The target is the bacterial divalent-cation tolerance protein CutA.

Target sequence: MILIYTICRNKSEAEKIAAMLLKLRLIACANWWPMESIYRWKNKITTGQETVMILKTRENYYKRIESIIKKIHSDEVPCILKIKVNGVQSKYLEWLRKETRVV

Starting minibinder sequence: NRFSRRAEALRRALEILKERDSEFARLLEAMLEDAVKNGDEDELDQILGILLQYAGANGDRELFDIAMRIREQ

Folding the sequences together gives this model.
């Protein structure tokens, strides 16, 4: 399995992306929370508030999920990271596979 | 050519999808427009995979069979 780390503008954007992906059985679950960001922008240190989201899914779904997020996301170049999971509790993995299975 | 034939077949499949889920169809149409503009075969494959995912999740055998036929081209 993998995690997908992505940063949304706000809670509403995270909810819209998560809802679409769940509808398609492309993810087993999504977790999101408010976050504070600091970064350099146009040669100035900038702060802001965003919504970070973790998606739990199958590795072979990454490219499909990336394509969907890029289309829904308000940014032209959204932060979308694939994180490979080296170990997972076996019953949790079984549940994830069940919830992302399509026939 | 093969890219153009698959893109046209996908466009027709998305017209069928529009009657079932217009919001989702518009999402895939927008993705298809970008793929065609850029000549992006990988993005076509992702759109096709997403359509198959939808058909499987909703038990839509007609769309599933259409999408599988496009994959085989």
């Amino acid at each position: 399995m993998i995690l997908i780390y992505t940063i949304c503008r706000n809670k509403s954007e995270a909810e819209k992306i998560a809802a679409m992906l769940l509808k398609l059985r492309l993810i087993a679950c999504a977790n999101w929370w408010p976050m504070e960001s600091i970064y350099r922008w146009k040669n100035k240190i900038t702060t802001g508030q965003e919504t970070v989201m973790i998606l739990k899914t199958r590795e072979n779904y990454y490219k499909r999920i990336e394509s969907i997020i890029k289309k829904i996301h308000s940014d032209e170049v959204p932060c979308i990271l694939k994180i490979k999971v080296n170990g997972v509790q076996s019953k949790y993995l079984e549940w994830l596979r069940k919830e992302t299975r399509v026939v | 050519n093969r890219f153009s034939r698959r893109a046209e077949a996908l466009r027709r499949a998305l017209e069928i999808l529009k009657e079932r889920d217009s919001e989702f169809a518009r999402l895939l149409e927008a993705m298809l427009e970008d793929a065609v503009k850029n000549g992006d075969e990988d993005e076509l494959d992702q759109i096709l995979g997403i359509l198959l995912q939808y058909a499987g999740a909703n038990g839509d055998r007609e769309l599933f069979d259409i999408a599988m036929r496009i994959r085989e081209q």

All structures here are computed, and every effect on binding is a prediction drawn from them, not a measurement.

## G56W

Under the G56W variant, interaction with the target is predicted to be strongly disfavoured. G56, in the binder's third helix, only grazes V102 and V103 at the target's C-terminus. With tryptophan there, the binder cannot be placed reliably. Glycine has no side chain, so a large ring may simply not fit. The starting sequence remains the working design.

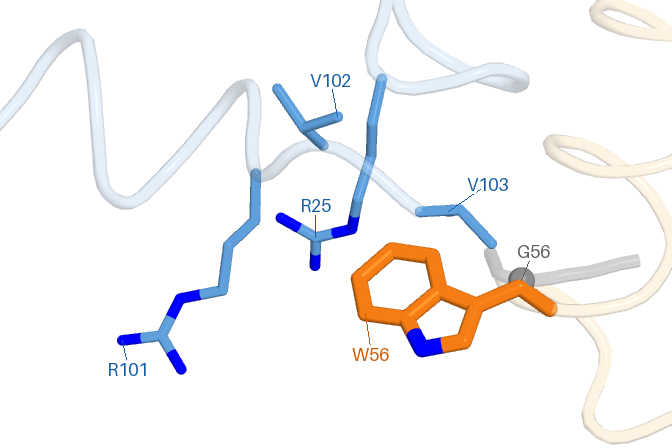
G56W near target R25, R101, V102 and V103, with the old residue in gray, the new side chain in orange and target residues in blue. These views use one predicted model apiece and draw its polar contacts as dashes; only those that persist from model to model count as bonds in the text.

## A30D + Q53I

Checked in silico, A30D + Q53I looks like a major downgrade. Binder A30, in helix 2, rests against target K71 and hydrogen-bonds to it through the backbone. Binder Q53, in helix 3, hydrogen-bonds to target R64 and the backbone of L24 and R25, while touching L24, L26 and V102. Isoleucine cannot make those side-chain bonds, but the variant has no dependable pose, and either substitution could be responsible.

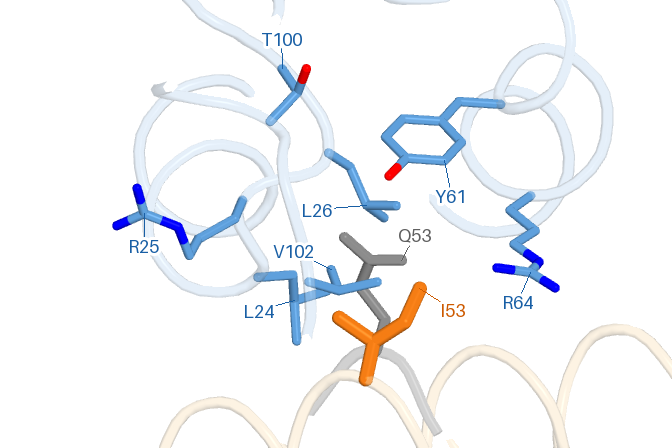
Q53I among target L24, R25, L26, Y61, R64 and V102.

## L27I + Q53K

As long as L27I + Q53K is included, the binder is expected to fall far short of the working design. L27, in binder helix 2, covers target M20, K71 and I72. Isoleucine keeps its hydrophobicity but branches closer to the backbone, while lysine at 53 brings positive charge toward target R25 and R64. Either might upset the fit, and no trustworthy complex emerges to tell them apart.

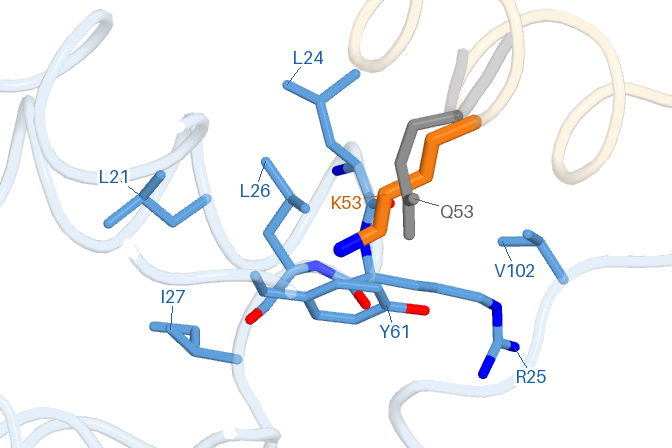
Q53K near target L24, R25, L26 and Y61, with the variant laid onto the earlier design's pose.

## D34Y

The D34Y variant is predicted to bind less strongly than the working design. D34, in binder helix 2, forms a salt bridge with target K71. Tyrosine removes the charge and adds bulk, and the binder's placement becomes uncertain. The lysine probably favours an acidic partner here.

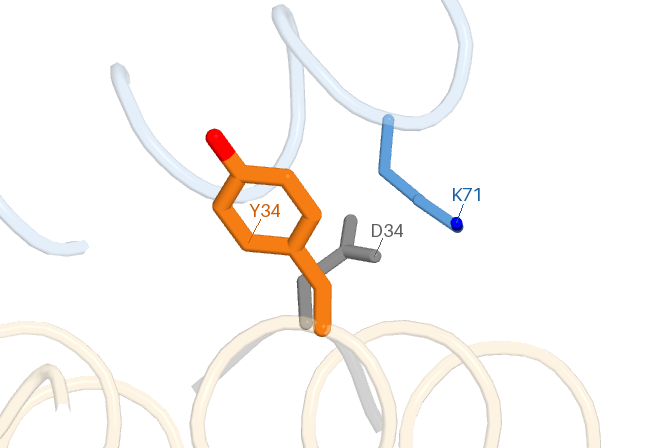
D34Y beside target K71.

## G56Y

With G56Y, the modelled interaction is heavily disfavoured. As with tryptophan, the glycine's light touch on target V102 and V103 gives way to a complex that cannot be modelled with confidence. Both aromatics point to a shortage of room, though neither shows whether a small side chain would fit.

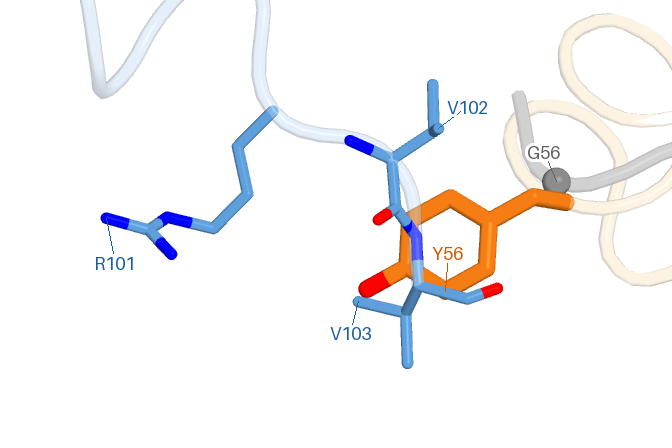
G56Y near target R101, V102 and V103, with the variant laid onto the earlier design's pose.

## E43R

In silico, E43R looks like a steep step down. E43, in binder helix 3, hydrogen-bonds to target S67, and the arginine variant finds no convincing binding position. This stretch of the target is rich in lysine and arginine, so reversing the charge plausibly adds repulsion on top of removing a hydrogen-bond acceptor.

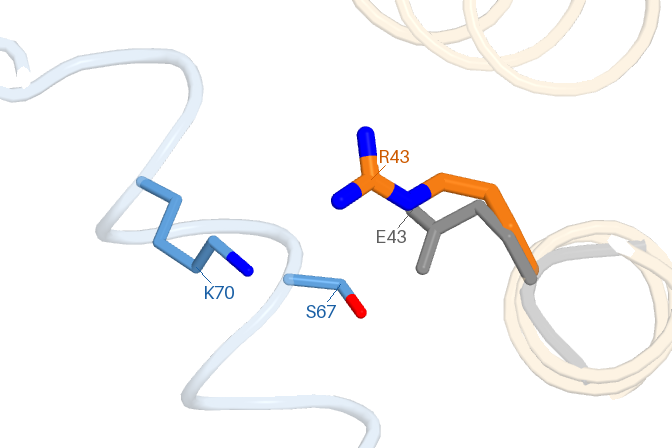
E43R near target S67 and K70, with the variant laid onto the earlier design's pose.

## L27T

A binder carrying L27T is expected to underperform the working design. Where leucine lies against target M20, K71 and I72, threonine just brushes M20 and K71. Binder A30 also loses its packing against target K71, and binder Q53 its bond to the target's R25 backbone. A short, polar side chain seems unable to fill this largely hydrophobic patch.

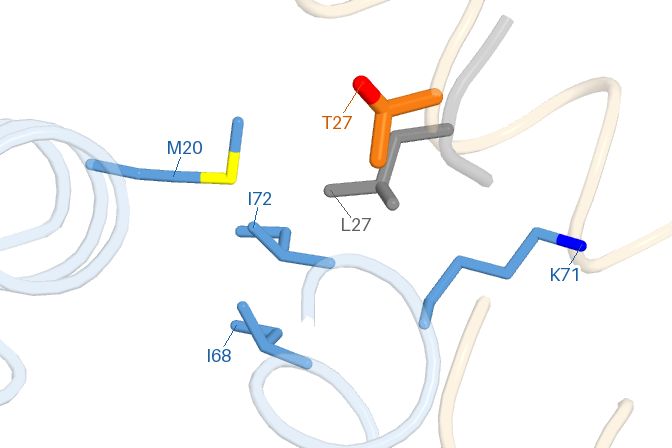
L27T facing target M20, I68, K71 and I72.

## D21E + Q53V

Computed binding for D21E + Q53V is far weaker than for the working design. D21, in the loop before binder helix 2, makes a salt bridge with target K23. Glutamate keeps that charge on a longer arm, whereas valine strips position 53 of its hydrogen-bonding group. Valine is the likelier culprit on chemical grounds, but the pose is unresolved and neither substitution is isolated.

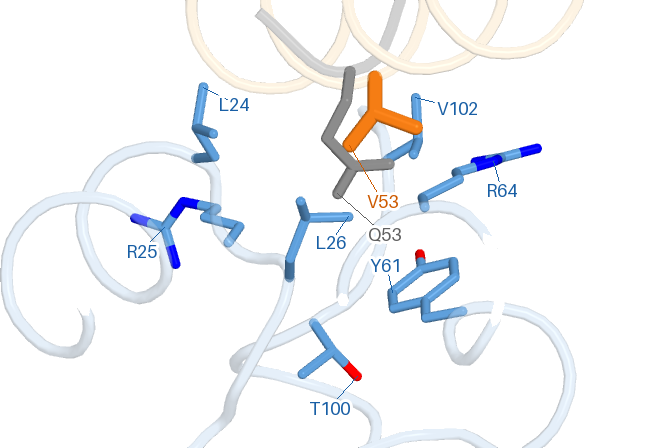
Q53V among target L24, R25, L26, Y61, R64 and V102.

## Q53E

Under Q53E, interaction with the target is predicted to suffer badly, and no reliable pose remains. Glutamate has nearly the shape of glutamine, but its side chain cannot donate hydrogen bonds to the target backbone around L24 and R25, and its charge is costly to bury. The site appears to want a neutral amide, which would also fit the paired variants carrying isoleucine, lysine or valine here.

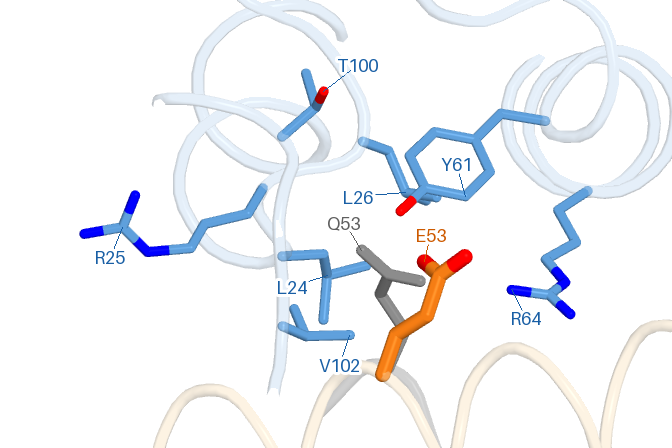
Q53E near target L24, R25, L26 and R64, with the variant laid onto the earlier design's pose.

## Y54E

Checked computationally, Y54E looks like a downgrade. Y54, in binder helix 3, leans on target L24. Glutamate instead forms a salt bridge with target K23, and the whole binder shifts. Binder E23 pairs with target K16, and binder F24 and L27 pick up target K23 and I68, respectively. However, F24 leaves target M20, and binder M31 leaves target S67 and K71. The new charge pairs apparently do not repay the lost packing.

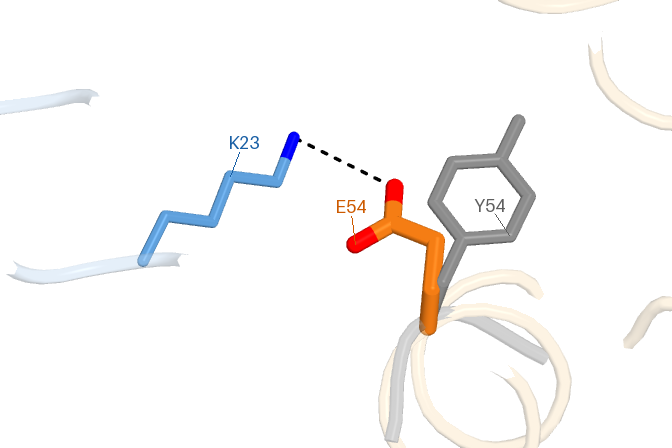
Y54E beside target K23, with the old binder laid onto the new pose.

## F24P + A57I

As long as F24P + A57I is included, the binder is predicted to outbind the working design. In binder helix 3, A57 touches only target R25, while isoleucine also reaches L24 and V102. Near the start of helix 2, where proline is relatively easy to accommodate, P24 trades the phenylalanine's contacts with target M20 and L24 for one with K23.

Binder E23 now meets target M20 and forms a salt bridge with target K23, and binder L27 gains target I68, although binder Q53 slips off target L24. The benefit could come from either substitution, and both enter the working design.

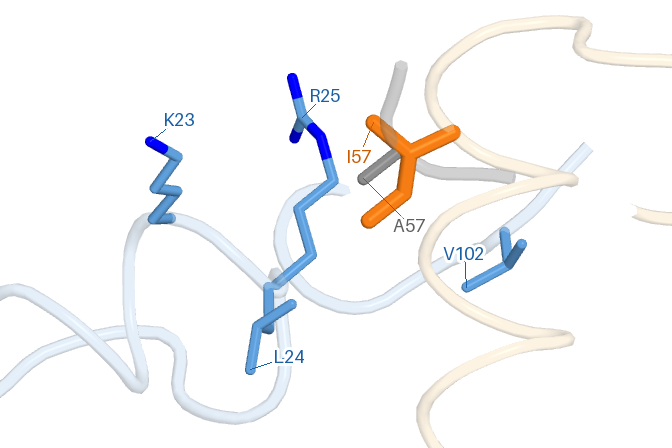
A57I near target K23, L24, R25 and V102.

## D21N

The D21N variant binds less strongly in the prediction than the new working design. Asparagine is about the size of aspartate but uncharged. The salt bridge to target K23 disappears with no lasting contact in its place, and binder P24 loses that lysine too. The charge probably helps hold this binder loop against the target.

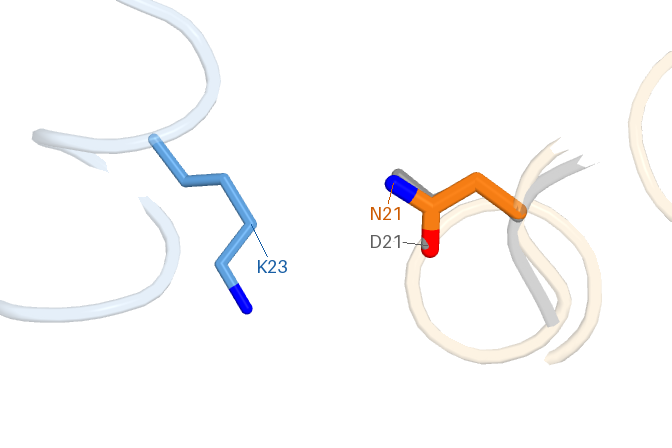
D21N beside target K23.

## I57W

Under the I57W variant, the computed interaction is favoured. Isoleucine sits against target L24, R25 and V102. Tryptophan keeps R25 and extends to E99, R101 and V103, adding a hydrogen bond to the R101 backbone. Its broad ring and NH donor seem well matched to the target's tail, even though tryptophan fares poorly next door at binder position 56.

Binder Q53 gains packing against target R25 but gives up its L26 contact and its bonds to R64 and the L24 backbone. Binder Q46 now touches and hydrogen-bonds to target R64. W57 is carried forward.

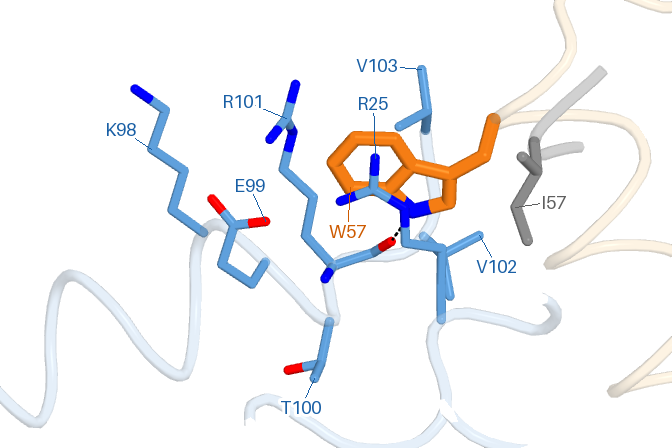
I57W with target R25 and the stretch from K98 to V103.

## D34E + I50K

Modelled together, D34E + I50K looks like a severe downgrade. I50, in binder helix 3, nestles against target L24, R64 and I68, so lysine would put a positive charge on a hydrophobic patch beside an arginine. Glutamate at 34 could in principle keep the salt bridge to target K71. That makes I50K the more suspect substitution, but it is not tested alone and the variant lacks a credible pose.

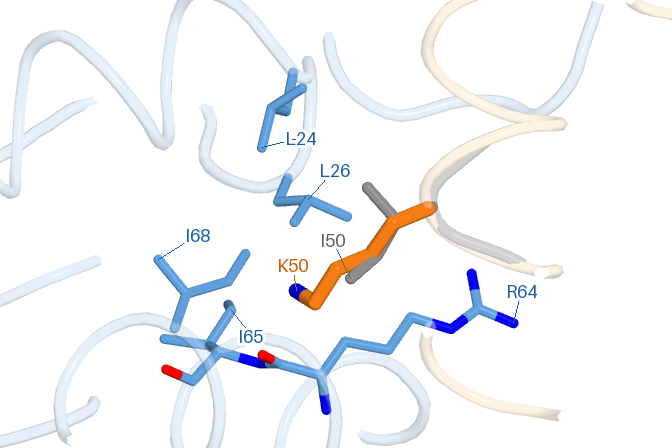
I50K near target L24, L26, R64, I65 and I68, with the variant laid onto the earlier design's pose.

## A30S

With A30S included, the binder is expected to track the working design closely. Serine keeps the alanine's contact with target K71 and adds hydrogen bonding to it through both side chain and backbone. Binder Q46 also gains a bond to the target's R64 backbone. These bonds may do little more than replace bonds to water, and the working design keeps A30.

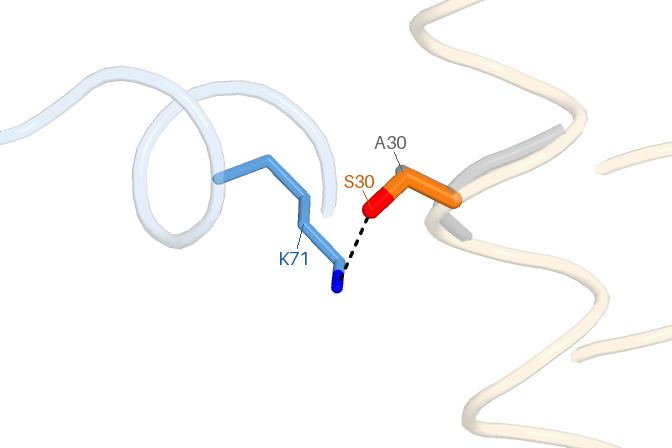
A30S beside target K71.

## L27H + F64L

Predicted binding for L27H + F64L is weaker than for the working design. Binder L27 currently contacts target M20, I68 and K71, whereas histidine touches M20 and I72. In binder helix 4, F64 skims target V103, and leucine makes no steady contact at all. Binder Q46 again gains a bond to the target's R64 backbone. A polar ring at 27 may fit poorly, much as threonine does, but F64L could share the cost.

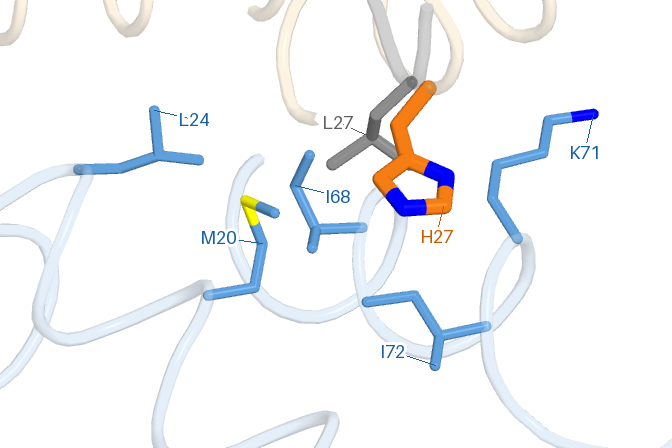
L27H facing target M20, L24, I68, K71 and I72.

## Q46T

Under Q46T, interaction with the target is predicted to be favoured. In binder helix 3, Q46 touches target K63 and R64 and hydrogen-bonds to R64. Threonine keeps only the packing against R64, so its own contacts do not explain the gain. Elsewhere, the backbone of binder G49 bonds to target R64, binder Y54 reaches target K23, and binder W57 adds target T100. The shorter side chain may let the helix settle more snugly. T46 joins the working design.

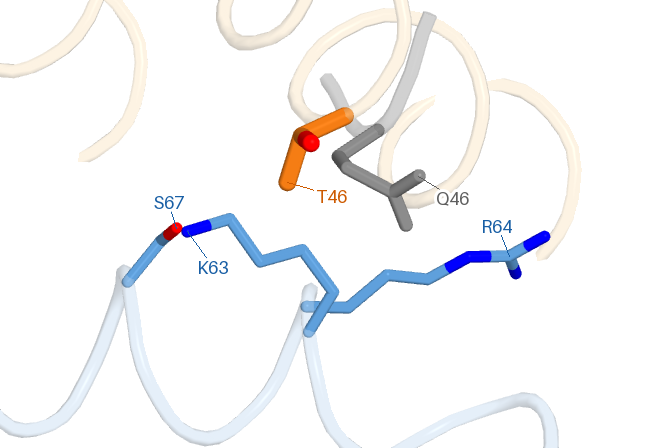
Q46T near target K63, R64 and S67.

## What CutA wants from a binder

The best design carries F24P + Q46T + A57W relative to the start. It is predicted to bind far better, with a confidently modelled interface.

Final sequence: NRFSRRAEALRRALEILKERDSEPARLLEAMLEDAVKNGDEDELDTILGILLQYAGWNGDRELFDIAMRIREQ

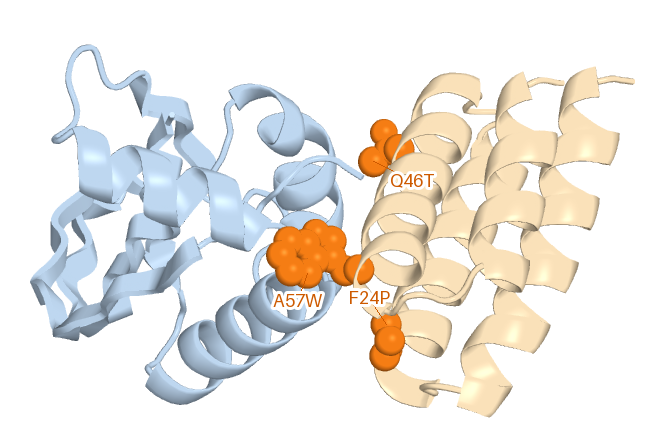
The final complex, with the target in pale blue, the binder in pale orange and the side chains that differ from the start as orange spheres.

The predictions favour a hydrophobic centre. Binder L27, M31, I50 and Y54 together cover target M20, L24, I68 and I72 and lie along neighbouring lysine and arginine side chains. Polar replacements at 27 and 54 are disfavoured on their own, and lysine at 50 is disfavoured as part of a pair.

Around that centre, the models prefer acidic binder residues: D21 for target K23, D34 for target K71 and E43 for target S67. Removing or reversing any of those charges weakens predicted binding. Binder E23 also pairs with target K23, beside a P24 whose own contribution is not isolated.

Toward the target's tail, the predictions favour glutamine at binder position 53 and tryptophan at 57. In the final model, Q53 hydrogen-bonds to target Y61 and the backbone of R25, R101 and V103. Its partners change between designs, but no variant that replaces it holds up. W57 spreads over target R25, K98 through R101, and V103, which binder F64 also touches.

Small side chains suit the remaining sites in these models, with threonine at binder position 46 against target R64, and alanine or serine at 30 against target K71. The predictions argue against aromatic bulk at binder position 56, a charge at 53, and giving up hydrophobic packing to gain a salt bridge.